# Fitting a helical minibinder to an enoyl reductase domain

A site that mixes hydrophobic side chains, charged groups and exposed backbone poses a chemical problem: a binder must cover the greasy surface without burying polar atoms that have no partner. Here the site belongs to an enoyl reductase (ER) domain-containing protein from leotiomyceta, and the binder has 64 residues in three helices.

Target sequence: MHSPELDPGKPQNPGSQDPGISNPQVMVADLNATPLSRYVTNAVEVNKIDIPKYGNNEILIKTRSATLCHSDLMLFWGHTGEEPLTDRTTIGHENTGYVVGIGKDVKGFKIGDLVGCLGCSYACYDCEGCQVHNLFCQEGTGRMHGFTCPGHFAEYSVSDARNAMVLPEGMDPDTSAPLFCAGVTAYHAVKGCELVEGQWIAIIGCGGLGHLAVQYAKAMKLKVVGIDISKSQLDDAKSLGADLVINTMEEPDYEAKIKKVTNGGCHAAAVFSASNVAYESAPKTLRINGLMMVAGIPKKPLTISALDILLGKYRVAGRSSGIPKNMPEAIEFSYKHGIKAHITSFKDLNDINKVIDLLKSGKAAGRFGILFD

Starting binder: MSKDAEERLRRALLALLTAKNDEELDRAAAAIYEAMDDFGGDLHFFALYVERVRFKKSREFARQ

Predicted structure:
């Protein structure tokens, strides 16, 4: 069955931008989120809406791929009531798609461009806070797709054009959506260690971010120690080129083994695990003056010996998610080196709850999403 | 047990939303991060959301 209003040979936006013309209905996947004084239903519904309107600095995107992150599931337990308030939130913060509408003040995009967008959006991009995280925008305008503004599990979505980029020519949009969240984060965590070719990096936590970090580190020609408690995650890290893998539950002498193989310890340890135990193990992997890069969020604050820091036994730094200024480098590097996320996609947005169930189960590897069209 | 973790997270999120000062924000965030330990996967983007709320509310408190 087809709709006569959706003629591929004609402009696709007259209804949404031209009052008095019937808008075609498009599907979005919404979490019904209400103020925490009322319970959220813990259900995602597929709704039909008009094609979204877009403002002067925005682009309208016909979604090609949207992928689901465990972070998106955390919304099932509440909505903060951040402005603008909404009783309904289209989920998703990882996407690729085609530009089909361009706001009048937008530069650098044309209709048909293949794009992806960062999840943290609508910042001023110029203030001191924006140079660290879009979320610390000192003008207070920053928003998060899928959390405080509509996300990308939608046949059409809208983004601030300054938060999007055109994909490198030939980059596959079907496998790139996670790079606009997890990829830029992992890339800049590894790059931020400032290592040179042949130096050793420990990747602690070889899950979703860690798998990408192994690939980025190998593409930067680093030597990699993959560290986890999961055999399957370590097998994947090995297949991605990790030079040594360590299961810390099975190898209590891992410090000695690492120091032997690396001739004194790793030059950096990037921690992607949420485990405080993983963070406690990170200094044991390092050589003198090595760097612990904080990327995973621990359950409790870290305990760090000020004496060790004073003596230069190791250093500690953090690296945030990507921002528009540093996004293109990460995406272009990913394309150049063939770095991809493994995505299991369904081809019908009405299957969104199957995607959610797979992610919740923890039983399947990789990312899950919807491939539109 | 999964329901217990979900309820702890929900209470911590409510505490974050209703916090009236930096001390309450800090306690709520700590409770959120502790509850997150019972959930798997990549929670980086959610943690950014929590920190966005803390940043905005803390700035509002400073203007009082």
């Amino acid at each position: 069955m087809h709709s006569p209003e959706l003629d591929p040979g004609k402009p696709q936006n007259p209804g949404s931008q031209d009052p008095g013309i019937s808008n075609p209905q498009v599907m979005v996947a919404d979490l019904n989120a209400t103020p925490l004084s009322r319970y959220v239903t813990n259900a995602v519904e597929v709704n039909k809406i008009d094609i979204p309107k877009y403002g002067n600095n925005e682009i309208l995107i016909k979604t090609r791929s949207a992928t689901l992150c465990h972070s998106d599931l955390m919304l099932f337990w509440g909505h903060t009531g951040e402005e603008p308030l909404t009783d309904r939130t289209t989920i998703g913060h990882e996407n690729t798609g085609y530009v089909v509408g361009i706001g009048k003040d937008v530069k650098g995009f044309k209709i048909g461009d293949l794009v992806g967008c960062l999840g943290c959006s609508y910042a001023c991009y110029d203030c001191e806070g924006c140079q660290v995280h879009n979320l610390f925008c000192q003008e207070g305008t920053g928003r998060m797709h899928g959390f405080t503004c509509p996300g990308h599990f939608a046949e059409y979505s809208v983004s601030d054009a300054r938060n999007a980029m055109v994909l490198p020519e030939g980059m596959d949009p079907d496998t790139s959506a996670p790079l606009f969240c997890a990829g830029v984060t992992a890339y800049h965590a590894v790059k931020g260690c400032e290592l040179v070719e042949g130096q050793w990096i420990a990747i602690i936590g070889c899950g979703g971010l860690g798998h990408l970090a192994v690939q980025y580190a190998k593409a930067m020609k680093l030597k990699v120690v993959g560290i986890d408690i999961s055999k399957s995650q370590l097998d994947d890290a090995k297949s991605l080129g990790a030079d040594l893998v360590i299961n810390t539950m099975e190898e209590p002498d891992y410090e000695a083994k690492i120091k032997k193989v690396t001739n004194g310890g790793c030059h950096a340890a990037a921690v992607f695990s949420a485990s405080n135990v993983a963070y406690e193990s990170a200094p044991k992997t390092l050589r003198i003056n090595g760097l612990m890069m904080v990327a995973g969020i621990p359950k409790k604050p870290l305990t760090i010996s000020a004496l060790d820091i004073l003596l230069g036994k190791y250093r500690v730094a953090g690296r945030s998610s990507g921002i528009p200024k540093n996004m293109p480098e990460a995406i272009e590097f990913s394309y150049k080196h063939g770095i991809k996320a493994h995505i299991t996609s369904f081809k019908d947005l009405n299957d969104i709850n199957k995607v959610i169930d797979l992610l919740k189960s923890g039983k399947a590897a990789g990312r899950f999403g919807i491939l539109f069209d | 047990m999964s329901k217990d973790a979900e309820e702890r997270l929900r209470r911590a999120l409510l505490a974050l939303l209703t916090a009236k000062n930096d001390e309450e924000l800090d306690r709520a965030a700590a409770a959120i991060y502790e509850a997150m330990d019972d959930f798997g996967g990549d929670l980086h983007f959610f943690a950014l959301y929590v920190e966005r709320v803390r940043f905005k509310k803390s700035r509002e408190f400073a203007r009082q």

All structures and binding effects below are computed, and experiments would be needed to confirm them. Each mutant is compared with the baseline, the best design so far. Position numbers always refer to the binder.

## The helices and their connecting loop

At the start, binder helix 1 lies against target M74 and W77. The loop before helix 3 meets target S71, and helix 3 runs past target F147, M144 and L135.

The first mutant, E to Q at position 6, A to V at 35 and K to Q at 56, is computed to be favorable and becomes the baseline. Position 6 still touches target W77 but loses its hydrogen bond, and position 35 has no steady contact. Position 56 exchanges a salt bridge with target E82 for a hydrogen bond to the backbone of C137. A neutral amide may suit that loop, although no edit is tested alone.

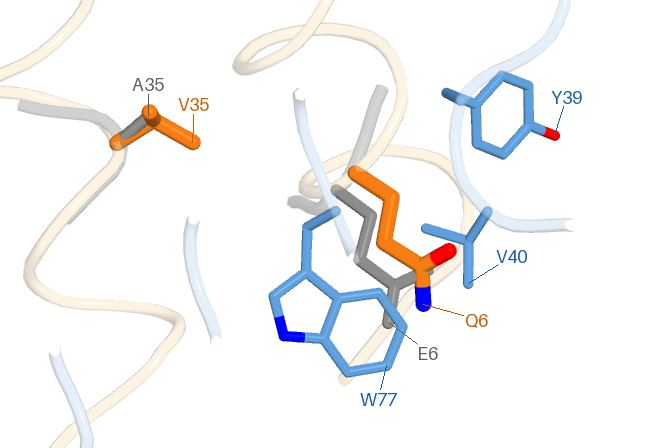
E to Q at position 6 and A to V at 35, with target Y39, V40 and W77; old side chains are gray, new ones orange and target residues blue. In every panel, a dashed line is a polar contact in that particular model; the text counts only contacts that most of the models share.

Changing L to K at position 43, Y to S at 49 and E to L at 51 is predicted to be severely damaging. No reliable pose emerges. In the baseline, binder L43 covers target H70 and M74, and binder Y49 covers target M144, F147 and T148, so lost hydrophobic packing is a plausible cause.

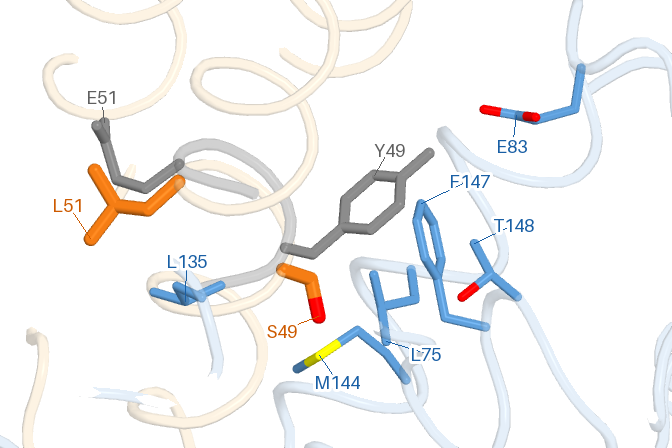
Y to S at position 49 and E to L at 51, with target L135, M144, F147 and T148.

Together, Q to Y at position 6, G to H at 41, L to S at 43 and L to Y at 48 are computed to be unfavorable. Both tyrosines reach additional target residues, but the small serine gives up target H70 and M74, which may outweigh those gains.

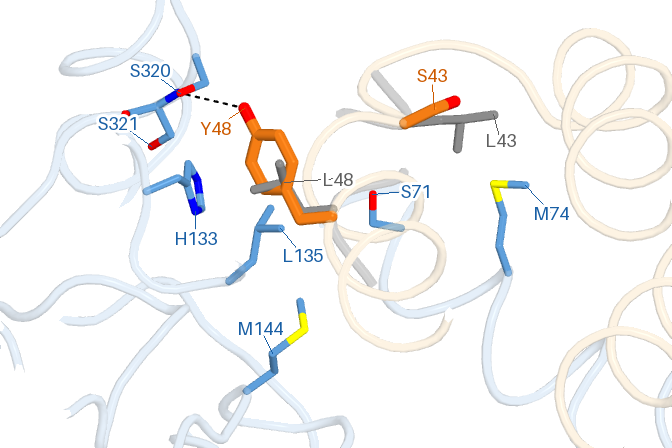
L to Y at position 48 and L to S at 43, with target S71, M74, H133 and L135.

The next mutant, K to E at position 3, E to R at 7 and F to Y at 39, is predicted to be tolerated, without displacing the baseline. Positions 3 and 7 make no lasting contact. The tyrosine keeps target M74 and W77 and adds a hydrogen bond to H70, with no evident net benefit.

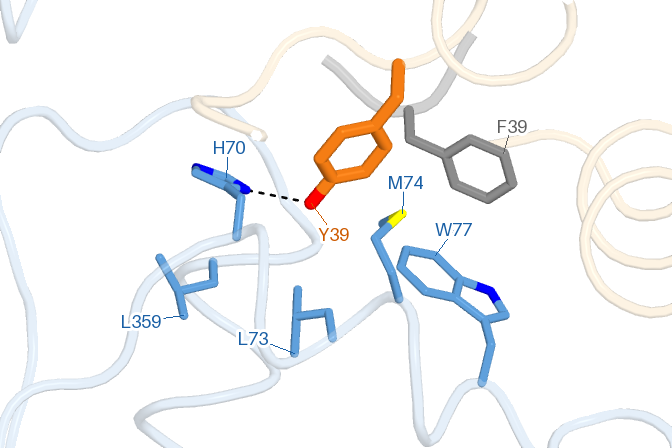
F to Y at position 39, with target H70, M74 and W77.

Combining F to Y at position 39 with L to K at 14 and H to S at 44 is computed to be neutral, and the baseline stands. The lysine forms a salt bridge with target E82, while binder D42 loses its backbone hydrogen bond to target S71. The two effects may cancel.

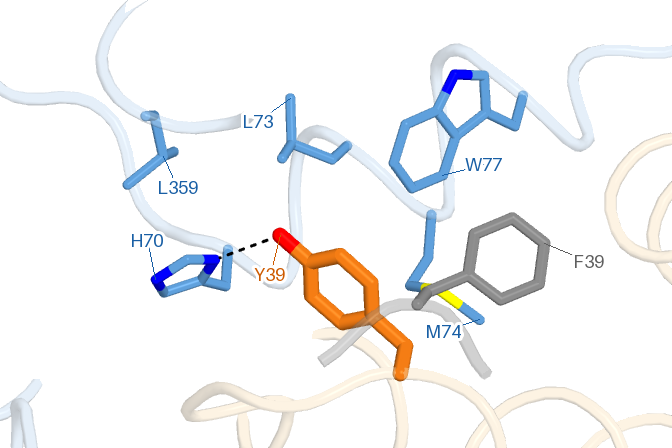
F to Y at position 39, with target H70, L73 and W77.

## Helix 3 and the loop around target L135

Four edits, L to V at position 14, G to V at 40, F to V at 55 and Q to V at 56, are predicted to be damaging. Position 55 shifts from target F136 to L135. The valine side chain at 56 cannot hydrogen-bond to target C137, and binder R59 loses its bond to target Q138, suggesting a looser hold on this loop.

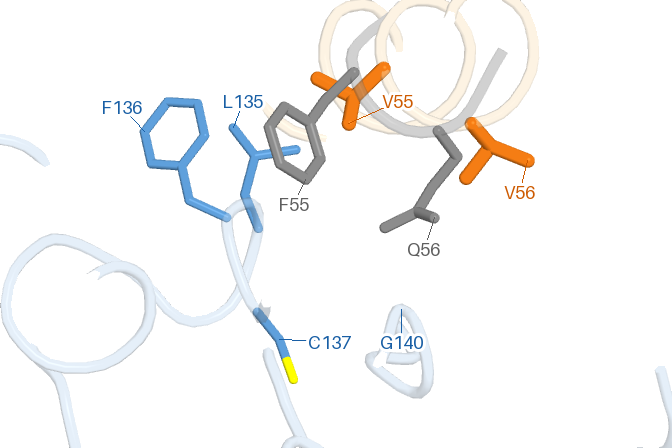
F to V at position 55 and Q to V at 56, with target L135, F136 and C137.

A mutant with E to R at position 7, D to G at 37, L to H at 48 and R to L at 52 is predicted to be advantageous, and all four edits enter the baseline. Histidine keeps target H133 and L135 and adds M144 and S321. Leucine gives up a hydrogen bond to target G142 but nestles among L135, G142 and M144, a largely nonpolar patch that may prefer it to a charge. Elsewhere, binder R10 gains hydrogen bonds to the backbone of target G78 and E83, while position 37 largely releases target K299. The credit belongs to the set.

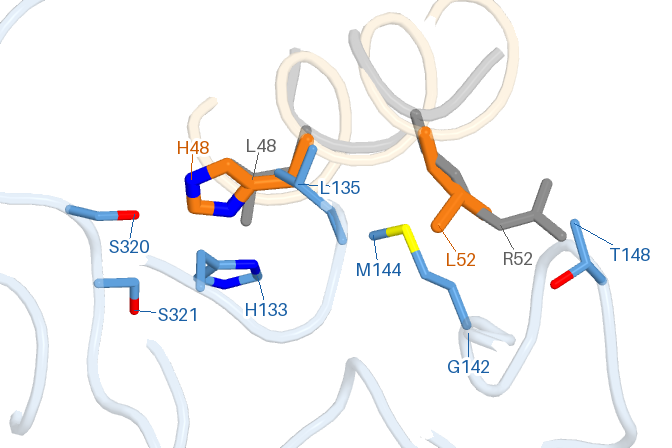
R to L at position 52 and L to H at 48, with target H133, L135, G142 and M144.

Against this baseline, L to H at position 43, H to L at 48, L to Q at 52 and Q to R at 56 are computed to be unfavorable. Position 48 loses target M144 and S321, position 52 no longer rests on G142, and position 56 loses G140. Poorer packing along helix 3 may be responsible.

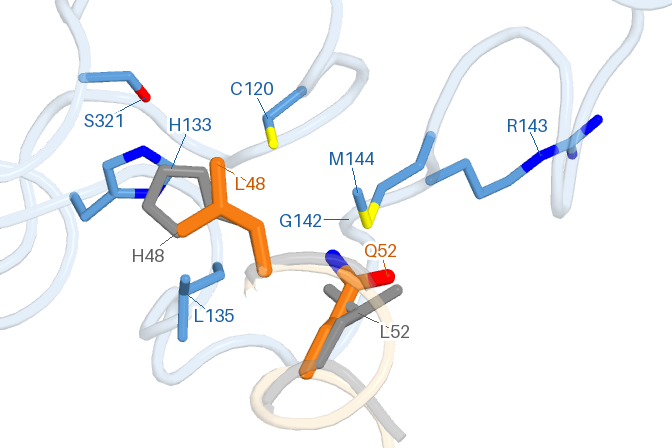
H to L at position 48 and L to Q at 52, with target L135, G142, M144 and S321.

## The pocket near target S71 and its flanks

Replacing F with W at position 45, Q with G at 56 and R with S at 59 is predicted to be strongly damaging. The binder cannot be placed with confidence. Tryptophan may overfill the pocket lined by target H93, G119, M144 and F147, but the other edits also remove side chains that bond to the backbone of target Q138, E139, G140 and G142.

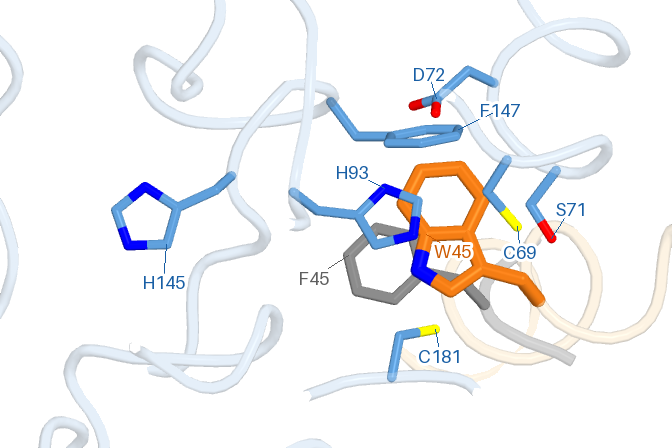
F to W at position 45, overlaid on the baseline pose, with target S71, H93, F147 and C181.

The mutant carrying R to M at position 10, L to V at 13, E to Q at 34 and D to H at 42 is computed to be unfavorable. Methionine cannot replace arginine's hydrogen bonds to target G78 and E83, valine falls short of L85, and histidine loses the salt bridge to R367. Any of these losses could contribute.

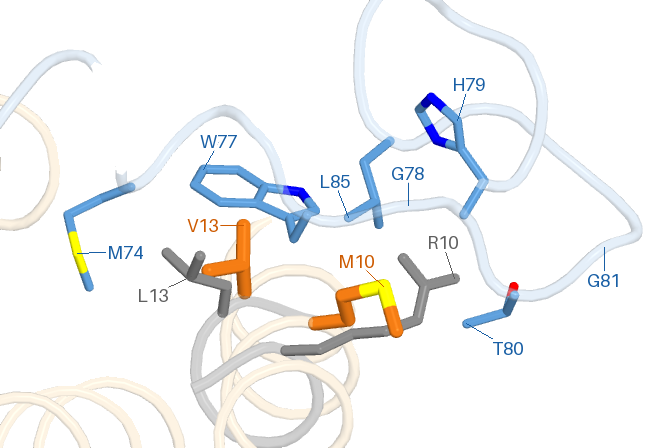
R to M at position 10 and L to V at 13, with target W77, G78 and L85.

With H to S at position 44, L to F at 52 and Q to K at 56, the effect is predicted to be damaging. Phenylalanine extends to target R143 and T148. However, position 44 loses its hydrogen bond to target A295, and position 56 those to G140 and G142. Broader packing apparently does not compensate.

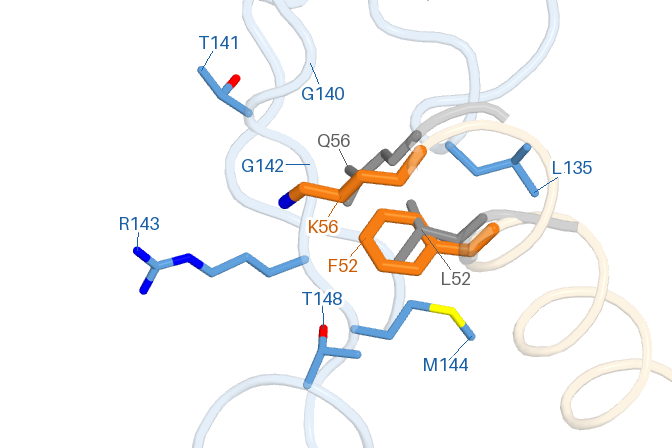
L to F at position 52 and Q to K at 56, with target G140, G142, R143 and T148.

Next, L to T at position 9, F to Y at 46, F to E at 55 and R to F at 59 are computed to be unfavorable. Tyrosine retains the old contacts and adds target L75. The cost may lie elsewhere: position 9 loses target W77, position 55 loses C137, and position 59 stops bonding to Q138 and E139.

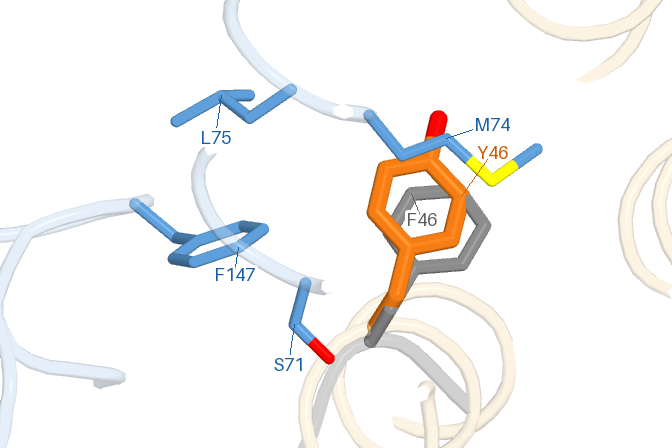
F to Y at position 46, with target S71, M74, L75 and F147.

The combination of F to M at position 39, H to L at 48 and L to G at 52 is predicted to be damaging. Methionine preserves contact with target M74 and W77, but positions 48 and 52 both leave target M144. Glycine may also destabilize the helix.

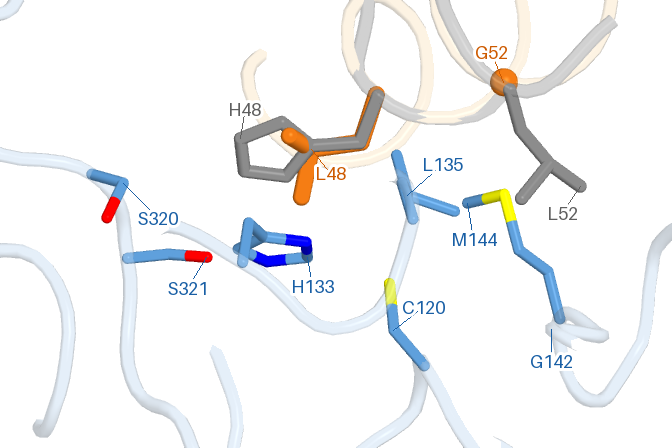
H to L at position 48 and L to G at 52, with target L135, G142 and M144.

## The first turn of helix 3

Editing Q to D at position 6, F to Y at 39, H to K at 44 and A to Q at 47 is computed to be unfavorable. Position 6 loses target T80, and lysine keeps the bond to target A295 but leaves L209. Glutamine gains target I297. These mixed changes offer no clear explanation.

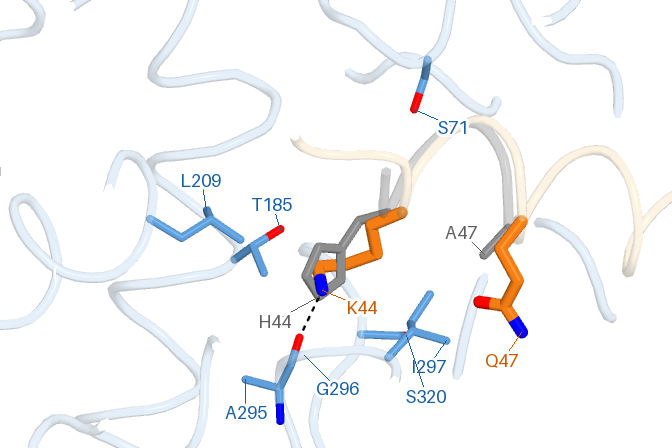
H to K at position 44 and A to Q at 47, with target T185, L209, A295 and I297.

A mutant bearing F to L at position 39, F to L at 45 and F to I at 55 is predicted to be damaging. Position 39 loses target W77 and position 45 loses G119 and F147, suggesting that flat rings fit these aromatic neighbors better than branched chains do. Binder R59 also loses its hold on target E139 and G140.

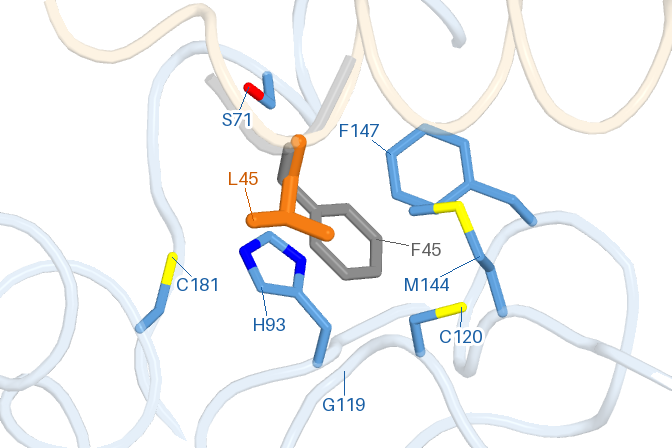
F to L at position 45, with target H93, G119, M144 and F147.

Changing M to E at position 1, H to I at 44 and F to M at 55 is predicted to be tolerated, leaving the baseline in place. Isoleucine trades target T185, L209 and A295 for S320, methionine keeps F136, and binder H48 gains a hydrogen bond to target S320. The bond to A295 thus appears replaceable.

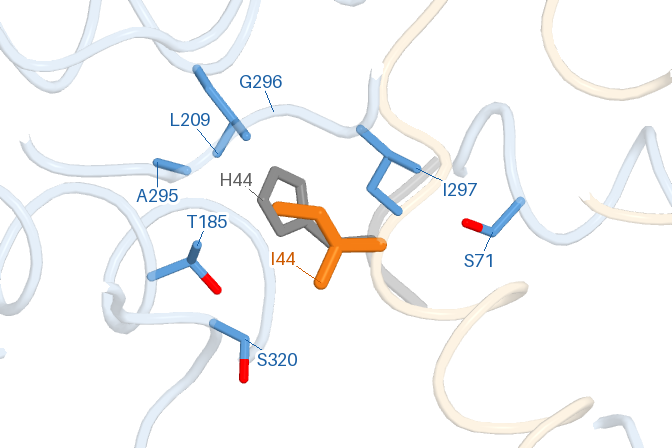
H to I at position 44, with target T185, L209, A295 and S320.

The set D to E at position 38, L to V at 43, H to S at 44 and Q to R at 56 is computed to be unfavorable. The salt bridge to target K299 disappears, and serine only grazes the target. Arginine keeps the backbone bonds of position 56 but sits close to target R143, where like charges may repel.

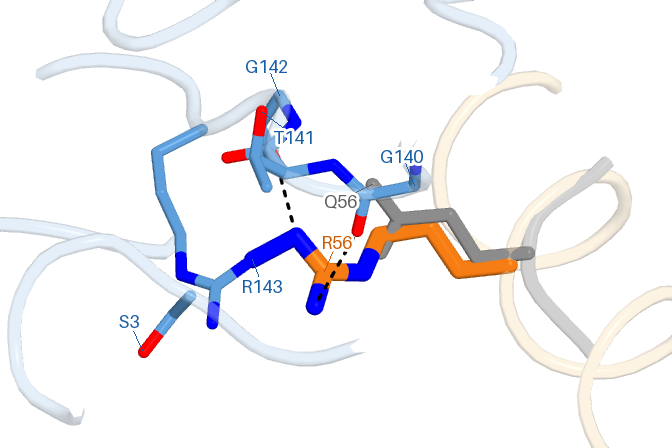
Q to R at position 56, with target G140, G142 and R143.

## The whole interface

The best design carries E to Q at position 6, E to R at 7, A to V at 35, D to G at 37, L to H at 48, R to L at 52 and K to Q at 56. It is computed to be far more favorable than the start, with a confidently predicted interface.

Final binder: MSKDAQRRLRRALLALLTAKNDEELDRAAAAIYEVMGDFGGDLHFFAHYVELVRFQKSREFARQ

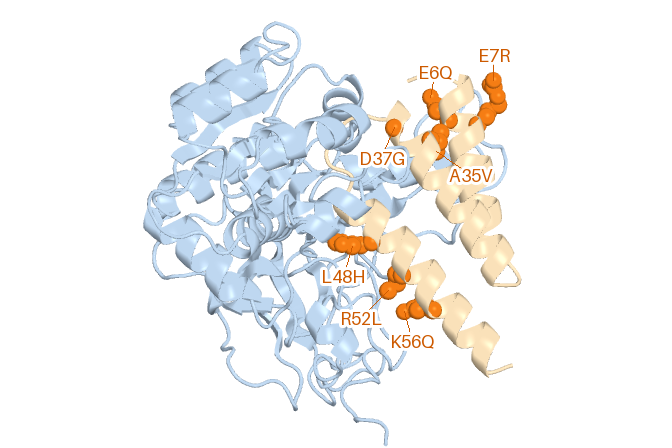
The final complex, with the target pale blue, the binder pale orange and side chains that differ from the start as orange spheres.

Because the edits come in groups, preferences at single positions remain inferences. The predictions favor a hydrophobic center: binder F45, F46 and Y49 around target F147, and binder L9, F39 and L43 against target M74. Binder H48 and L52 extend this surface over target L135 and M144.

Around that center, they favor side chains that hydrogen-bond to exposed target backbone, namely binder R10, Q56 and R59, and an acid at position 42 facing target R367. Position 39 can accept tyrosine, and positions 44 and 55 allow some variety. The predictions argue against small or polar residues at 43, resizing the ring at 45, removing the ring at 49, replacing the leucine at 52, and placing positive charge at 56.